A nanobody against the helical face of Cas2

The nanobody covers a largely helical surface of the bacterial CRISPR-associated protein Cas2, where aromatic side chains and small alanines lie among charged and polar residues. The structures, and all effects on binding, are a structure prediction model's presumably sensible estimates; none has been measured.

Target sequence: MKCYLIIYDLRKYGNYDALYEAIKSYGTWGKIAESTWAVVTSQSAAQIRDYLLRFLDNDDRLMVIKSGAEAAWKNTIAKNEWLKEQLIRV

Starting nanobody: EVQLVESGGGLVQAGGSLRLSCAASGSIANFKGMGWYRQAPGKQRVVVASIFRSGATAYSNSVKGRFTISRDNAKNTVYLQMNSLKPEDTAVYYCWLVLPSGTDYWGQGTQVTVSS

Predicted starting complex, target first:
């Protein structure tokens, strides 16, 4: 199981509810900030990107990056205990 | 391996209704997400309705309140109920399915034409 950060920049007014539900469909997820989520999955970054792209417009930006062994945060939406558990587990 | 076959498309007058079906050749009891996208001539593909394993649904703003996605696991079928159809709903409608493995399936599409 690997932890990935999902980072996007949504370029248009619109309803992105499908994107948010698709991220949650990974089962183990945490919201970091307005445009940043963490997910835990055995899938590759490319598989995550390809799945999420169907819910984005052509001009939207998306990055999926595997988290490393070191992290620090302040005032994230997800709680500290959850982040410690997921981002340090590598 | 799963094949998806759409049906229920056709010609309908504005204000009318159609129900699209997407029959899967294999079990769909365990999926990550399912849904419909459409592509009108000269336009980009747009996902219009989605249903996820949790049962959560999501709709594009252009169809919200008019379209309803549902599924029948016993028949391995996903439905799109389309009400209050408008000429701008004219497109080829495709269903899609993603398994938890990440394997992705797409149908061949069904034409919906809404006349004024």
């Amino acid at each position: 199981m690997k932890c990935y950060l999902i980072i996007y920049d949504l370029r248009k007014y619109g309803n992105y509810d499908a994107l948010y539900e698709a991220i949650k469909s990974y089962g183990t997820w945490g919201k970091i900030a307005e445009s940043t989520w963490a997910v835990v999955t055995s899938q590759s970054a490319a598989q995550i990107r390809d799945y999420l792209l169907r819910f984005l417009d052509n001009d939207d930006r998306l990055m999926v990056i595997k988290s490393g062994a070191e992290a620090a945060w302040k005032n994230t939406i997800a709680k500290n205990e959850w982040l410690k558990e997921q981002l340090i587990r590598v | 391996e799963v094949q998806l076959v759409e049906s229920g498309g056709g010609l309908v007058q504005a204000g009318g209704s159609l129900r699209l079906s997407c029959a899967a050749s294999g079990s769909i009891a365990n999926f990550k997400g399912m849904g419909w996208y459409r592509q009108a001539p000269g336009k980009q593909r747009v996902v219009v309705a989605s249903i996820f394993r949790s049962g959560a649904t999501a709709y594009s703003n252009s169809v919200k309140g008019r379209f309803t996605i549902s599924r029948d696991n016993a028949k391995n079928t996903v439905y799109l109920q389309m009400n209050s159809l408008k000429p701008e709903d004219t497109a080829v409608y495709y269903c899609w399915l993603v398994l938890p493995s990440g394997t992705d399936y797409w149908g061949q599409g069904t034409q919906v034409t809404v006349s004024s």

Numbering is sequential along each chain rather than by an antibody scheme. At the outset, the binder's CDR2 lies against target Asn15, Asp17, Ala18, Glu21, Ala22 and Phe55. CDR1 meets target Tyr26 and Tyr51, while CDR3 and the framework share target Arg54 and Phe55. Each step makes one swap in the template, the best design so far, and is judged against it.

The first step, S54T in CDR2, gives a predicted gain. Binder Ser54 has no stable contact, whereas threonine grazes target Glu21, Lys24 and Ser25. Its extra methyl group may fill a little space beside the helix or steady the loop, though such light contact explains little. Thr54 enters the template.

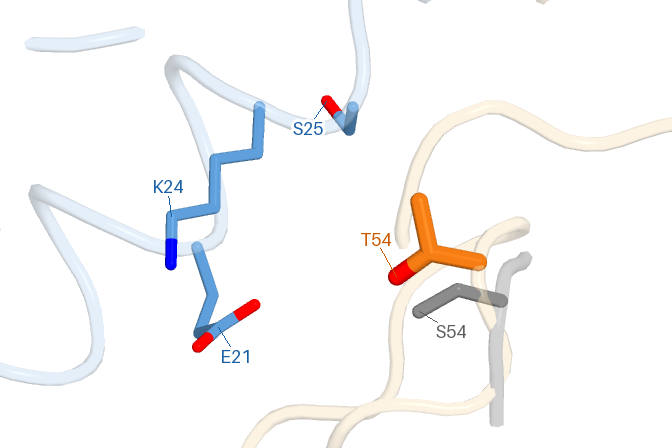
S54T, with the old side chain in gray, the new one in orange and target Glu21, Lys24 and Ser25 in blue. In every panel, a dashed line is a polar contact in that particular model; only those that persist from model to model count as bonds in the text.

D104E in CDR3 ranks far lower. Binder Asp104 forms a salt bridge with target Arg54, and with glutamate the nanobody cannot be placed reliably. Since the charge is unchanged, the extra methylene presumably spoils the geometry of the pair.

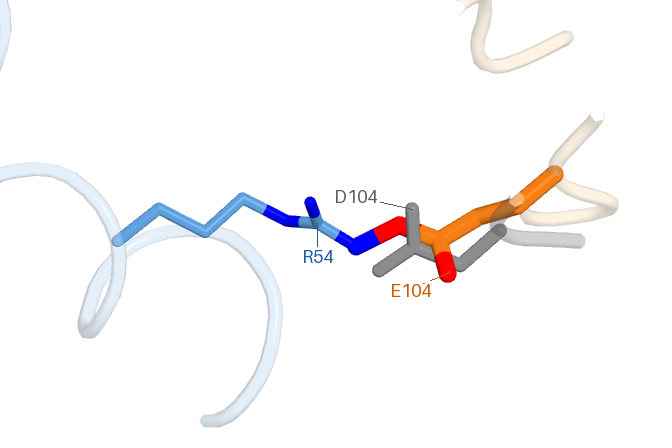
D104E beside target Arg54.

With G102L, also in CDR3, predicted affinity is much lower. The glycine only brushes target Gln43, and the leucine variant has no well-defined binding mode. The loop may need the small size of glycine or the backbone angles it permits.

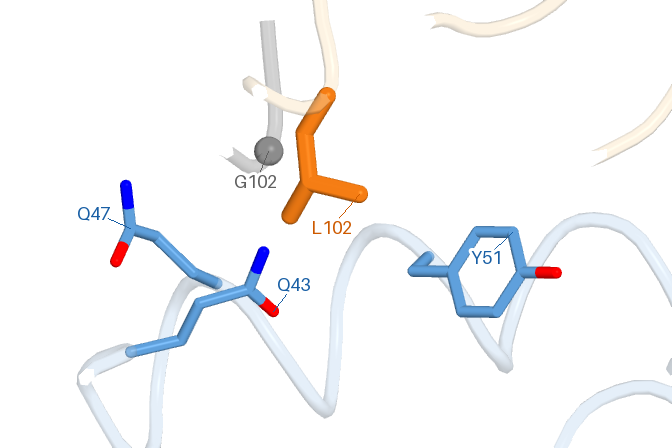
G102L with target Gln43, Gln47 and Tyr51.

A58Y in CDR2 brings a large predicted loss. Binder Ala58 rests against target Asp17 and Ala18, while tyrosine yields no dependable model of the complex. An aromatic ring is probably too large for so close an approach to the helix.

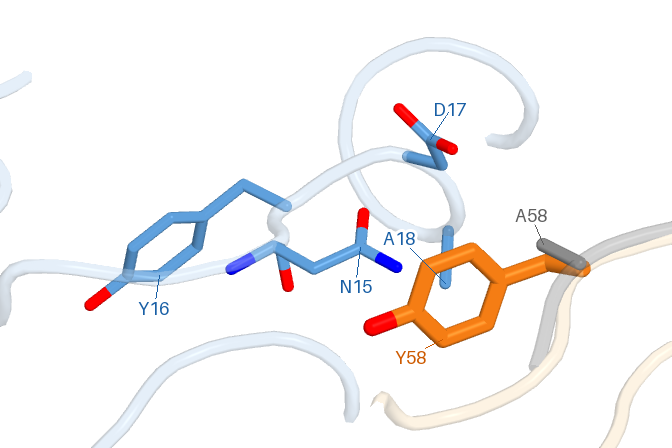
A58Y laid onto the earlier design's pose, with target Asn15, Tyr16, Asp17 and Ala18.

The CDR3 swap S101G ranks far lower than the template. Serine lightly touches target Gln43 and Gln47; with glycine, the nanobody's position is uncertain. Those faint contacts hardly explain the result, but a second glycine next to binder Gly102 may leave the loop too flexible.

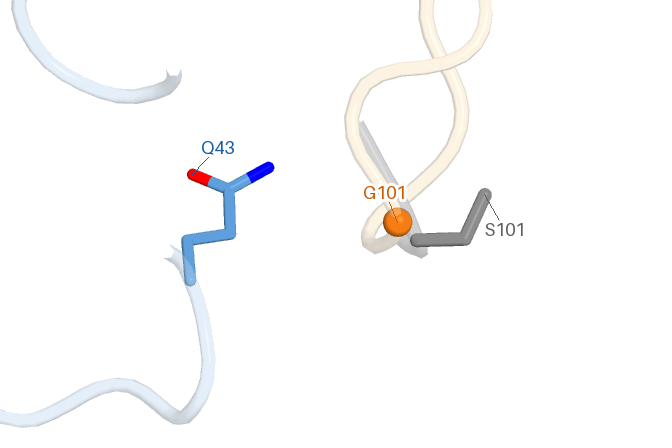
S101G near target Gln43.

Predicted affinity is far lower for S50R in CDR2. Binder Ser50 sits just within reach of target Ala18 and Phe55, and the arginine variant finds no convincing placement. A long, charged side chain is likely hard to accommodate against this nonpolar patch.

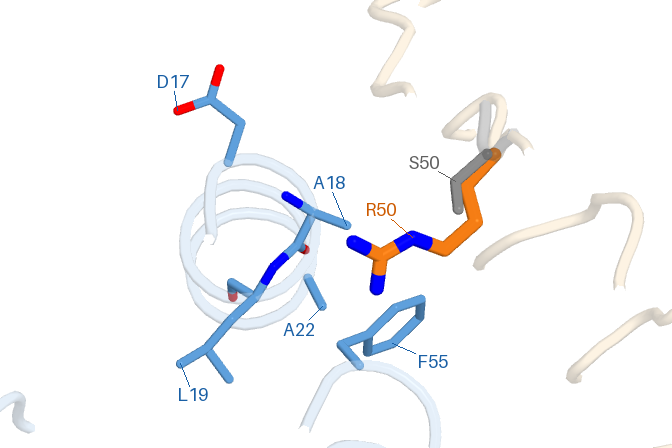
S50R laid onto the earlier design's pose, with target Asp17, Ala18, Leu19, Ala22 and Phe55.

T54I produces a large predicted loss. The light contacts of binder Thr54 with target Glu21, Lys24 and Ser25 give way to an uncertain complex. Isoleucine keeps the branching of threonine but is larger and lacks the hydroxyl, which may suit these polar neighbors poorly.

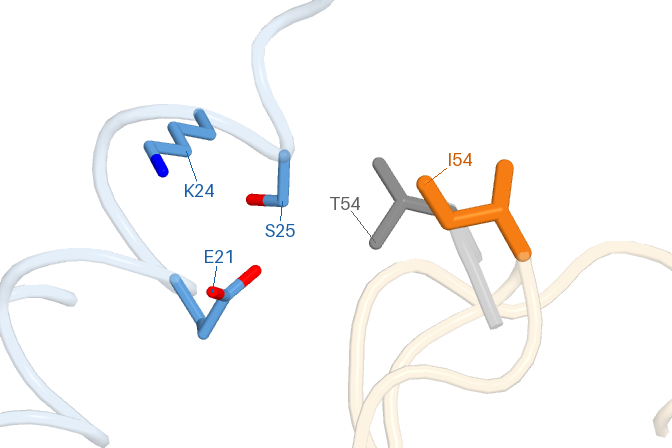
T54I with target Glu21, Lys24 and Ser25.

Y59N in CDR2 ranks lower. Both residues hydrogen-bond to target Asn15 through their own backbone, but binder Asn61 loses its bond to Asn15 after the swap. The tyrosine ring may therefore help indirectly, by holding this stretch of the nanobody in shape.

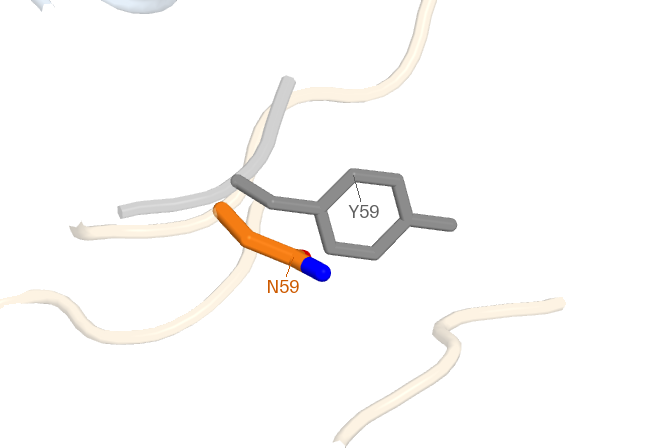
Y59N, with no target residue close enough to be drawn.

For F52I in CDR2, predicted affinity is lower. Binder Phe52 spans target Ala18, Glu21, Ala22, Ser25 and Phe55, of which isoleucine reaches only Glu21 and Phe55. Other contacts shift too. Binder Lys32 gains a backbone hydrogen bond to target Tyr51, and binder Ser50 bonds to the backbone of target Arg54 and leans on Phe55. Meanwhile, binder Val47 leaves Phe55, and binder Arg53 loses its bonds to the backbone of target Ser25 and Tyr26. The new contacts apparently cannot replace a broad ring that bridges two helices.

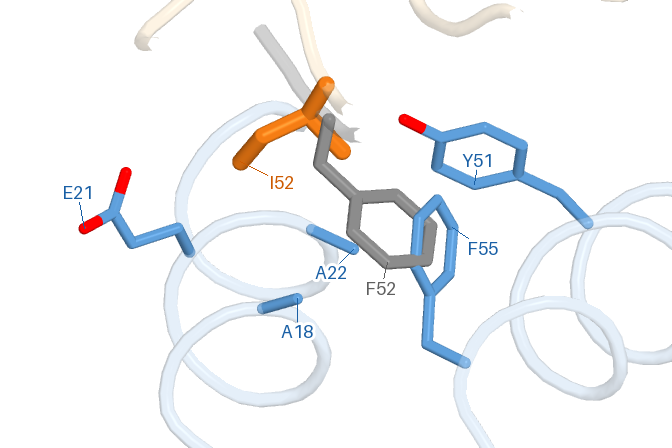
F52I, with the old binder laid onto the new pose, among target Ala18, Glu21, Ala22, Tyr51 and Phe55.

S50T leads to a large predicted loss. Serine skims target Ala18 and Phe55, whereas threonine leaves the docking unresolved. Together with the arginine result, this suggests that binder position 50 has little room even for an added methyl group.

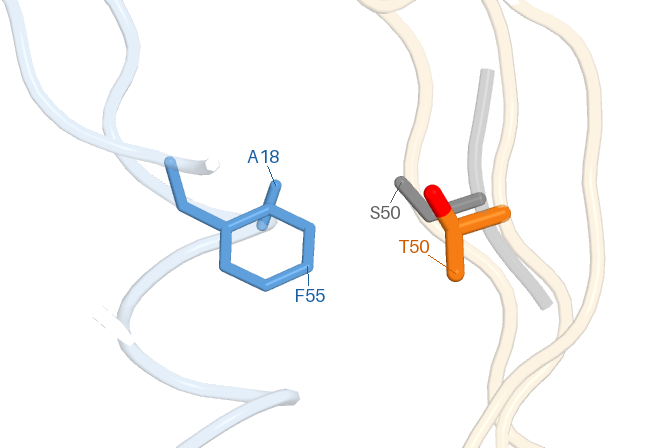
S50T beside target Ala18 and Phe55.

The D104W variant ranks lower. Tryptophan gives up the salt bridge, hydrogen-bonds to the backbone of target Asp50 and lies against target Tyr51, Arg54 and Phe55. Binder Ser101 gains a backbone bond to target Gln47, but binder Val47 and Trp96 lose contact with target Arg54, and binder Arg53 loses its bond to target Tyr26. Like glutamate, the large ring seems to fit the arginine less well than the short aspartate does.

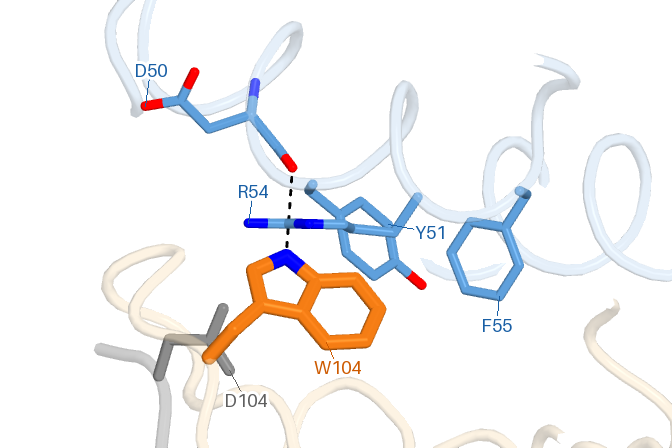
D104W with target Asp50, Tyr51, Arg54 and Phe55.

A58V leaves predicted affinity about the same. Valine keeps the contacts of alanine with target Asp17 and Ala18 and adds Glu21, to no evident benefit. The site appears to accept modest growth, well short of a tyrosine. The template retains alanine.

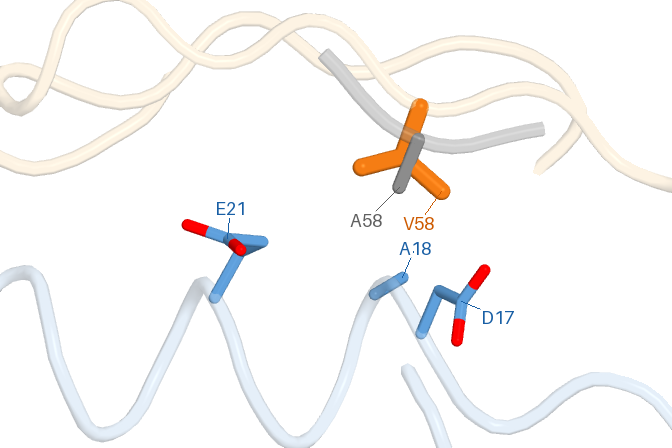
A58V against target Asp17, Ala18 and Glu21.

In CDR1, K32A causes a large predicted loss. Binder Lys32 lies against target Tyr26 and Tyr51, and with alanine no trustworthy arrangement emerges. The hydrocarbon stem of lysine can cover aromatic rings that a lone methyl group probably cannot reach.

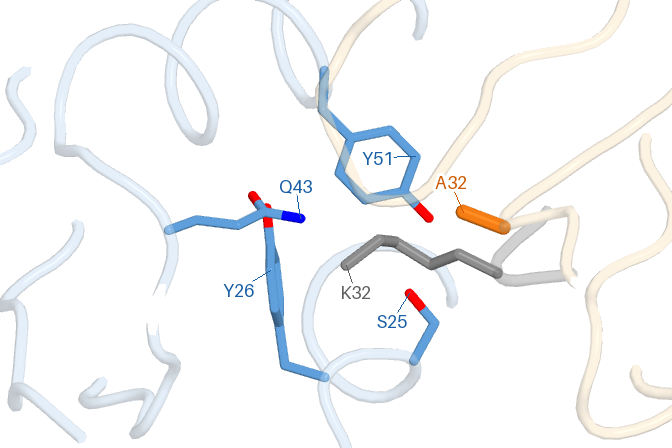
K32A with target Ser25, Tyr26, Gln43 and Tyr51.

R53S in CDR2 ranks higher. Arginine hydrogen-bonds to the backbone of target Ser25 and Tyr26, and serine keeps only the bond to Ser25. However, binder Lys32 now also bonds to the Ser25 backbone, and the backbone of binder Ser101 bonds to target Gln47. A shorter polar side chain may let the neighboring loops settle more closely. Ser53 joins Thr54 in the template.

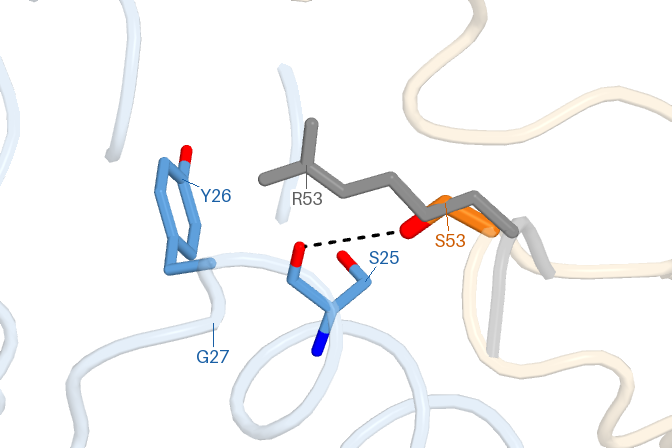
R53S beside target Ser25, Tyr26 and Gly27.

P100V in CDR3 ranks level with the template. Proline and valine make the same backbone hydrogen bond to target Gln43, so the proline ring seems dispensable for this contact. The swap is not carried forward.

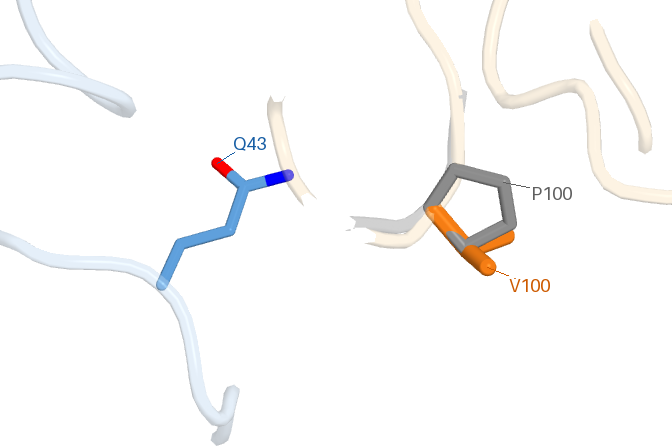
P100V near target Gln43.

With T54L, predicted affinity is far lower. Leucine holds none of threonine's light contacts with target Glu21, Lys24 and Ser25, and binder Lys32 loses its bond to the Ser25 backbone. As with isoleucine, a larger, wholly nonpolar side chain appears ill suited to this polar edge.

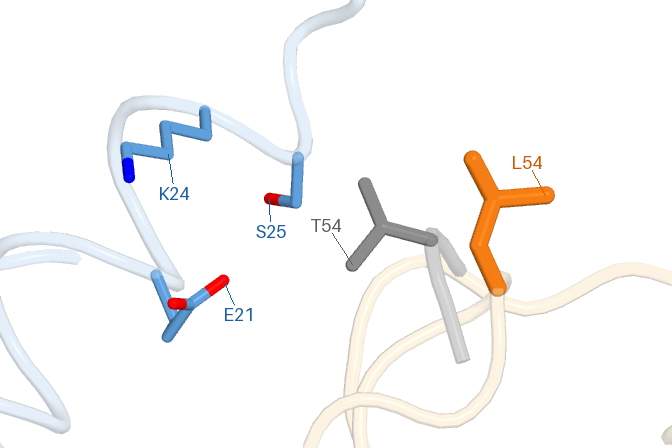
T54L with target Glu21, Lys24 and Ser25.

S101A makes essentially no difference to predicted affinity. Alanine preserves serine's backbone hydrogen bond to target Gln47. Given the earlier loss with glycine, a small side chain that restrains the loop may matter more than the hydroxyl. Serine stays in the template.

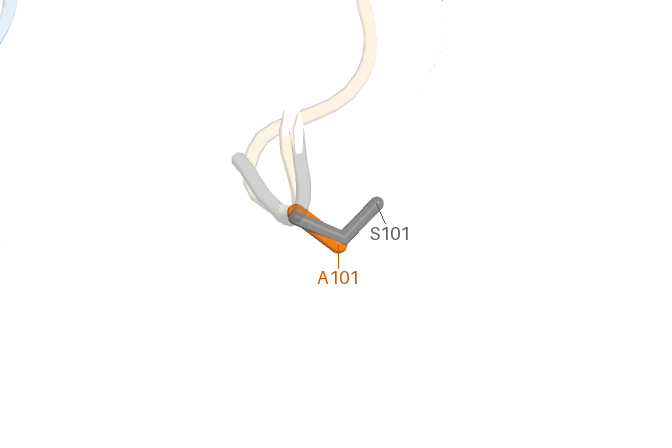
S101A, with no target residue near enough to be shown.

K32L yields a predicted gain. Leucine gives up lysine's hydrogen bond to the backbone of target Ser25 but nestles against Ser25, Tyr26 and Tyr51, while binder Ala58 loses contact with target Asp17. Read alongside K32A, this suggests that the two tyrosines favor nonpolar bulk and do not require a positive charge. Leu32 is kept.

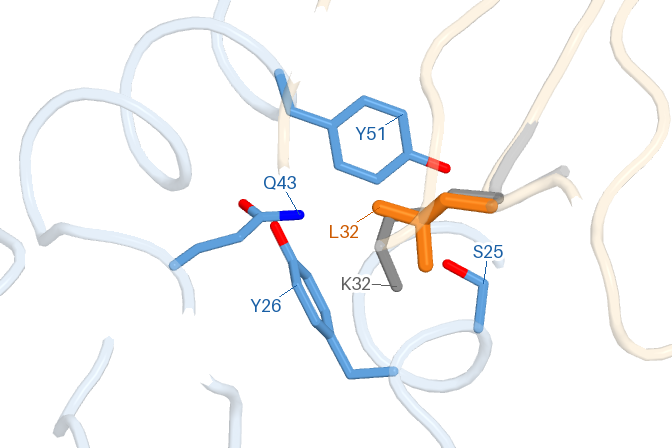
K32L with target Ser25, Tyr26, Gln43 and Tyr51.

The best design overall combines K32L, R53S and S54T. It ranks far higher than the starting nanobody, and its interface is predicted with confidence.

Final nanobody: EVQLVESGGGLVQAGGSLRLSCAASGSIANFLGMGWYRQAPGKQRVVVASIFSTGATAYSNSVKGRFTISRDNAKNTVYLQMNSLKPEDTAVYYCWLVLPSGTDYWGQGTQVTVSS

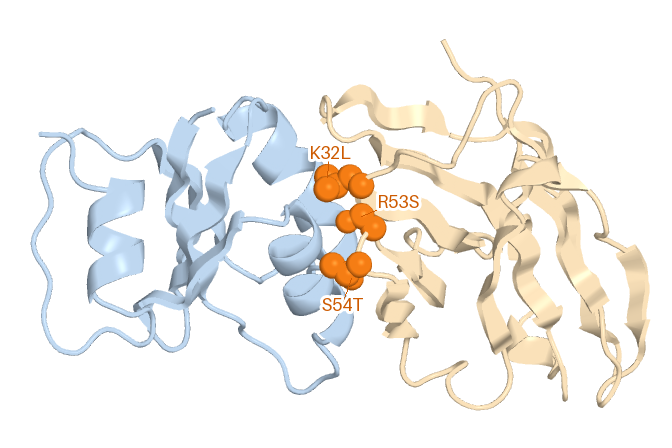
The whole final complex, with the target in pale blue, the binder in pale orange and the side chains that differ from the start as orange spheres.

On this face of Cas2, the predictions favor a binder with an aromatic ring at position 52, bridging target Ala18, Ala22 and Phe55; an aliphatic side chain such as leucine at 32, against target Tyr26 and Tyr51; and aspartate at 104, paired with target Arg54. Binder Val47, Trp96, Val98 and Trp106 complete the cover of target Tyr51, Arg54 and Phe55, and binder Gln44 and Asn61 hydrogen-bond to target Asn58 and Asn15, respectively, although no step tests these positions.

Around this core, the predictions mostly favor small binder residues: serine at 50 and 53, threonine at 54, alanine or valine at 58, and glycine at 102. Binder positions 59, 100 and 101 bond through the backbone, with tyrosine preferred to asparagine at 59, proline or valine accepted at 100, and serine or alanine at 101. The changes they disfavor in the binder are added bulk at 50 or 102, a large ring at 58, larger nonpolar side chains at 54, glycine at 101, a longer side chain at 104, and any trimming that takes 32 or 52 out of reach of its partners on the target.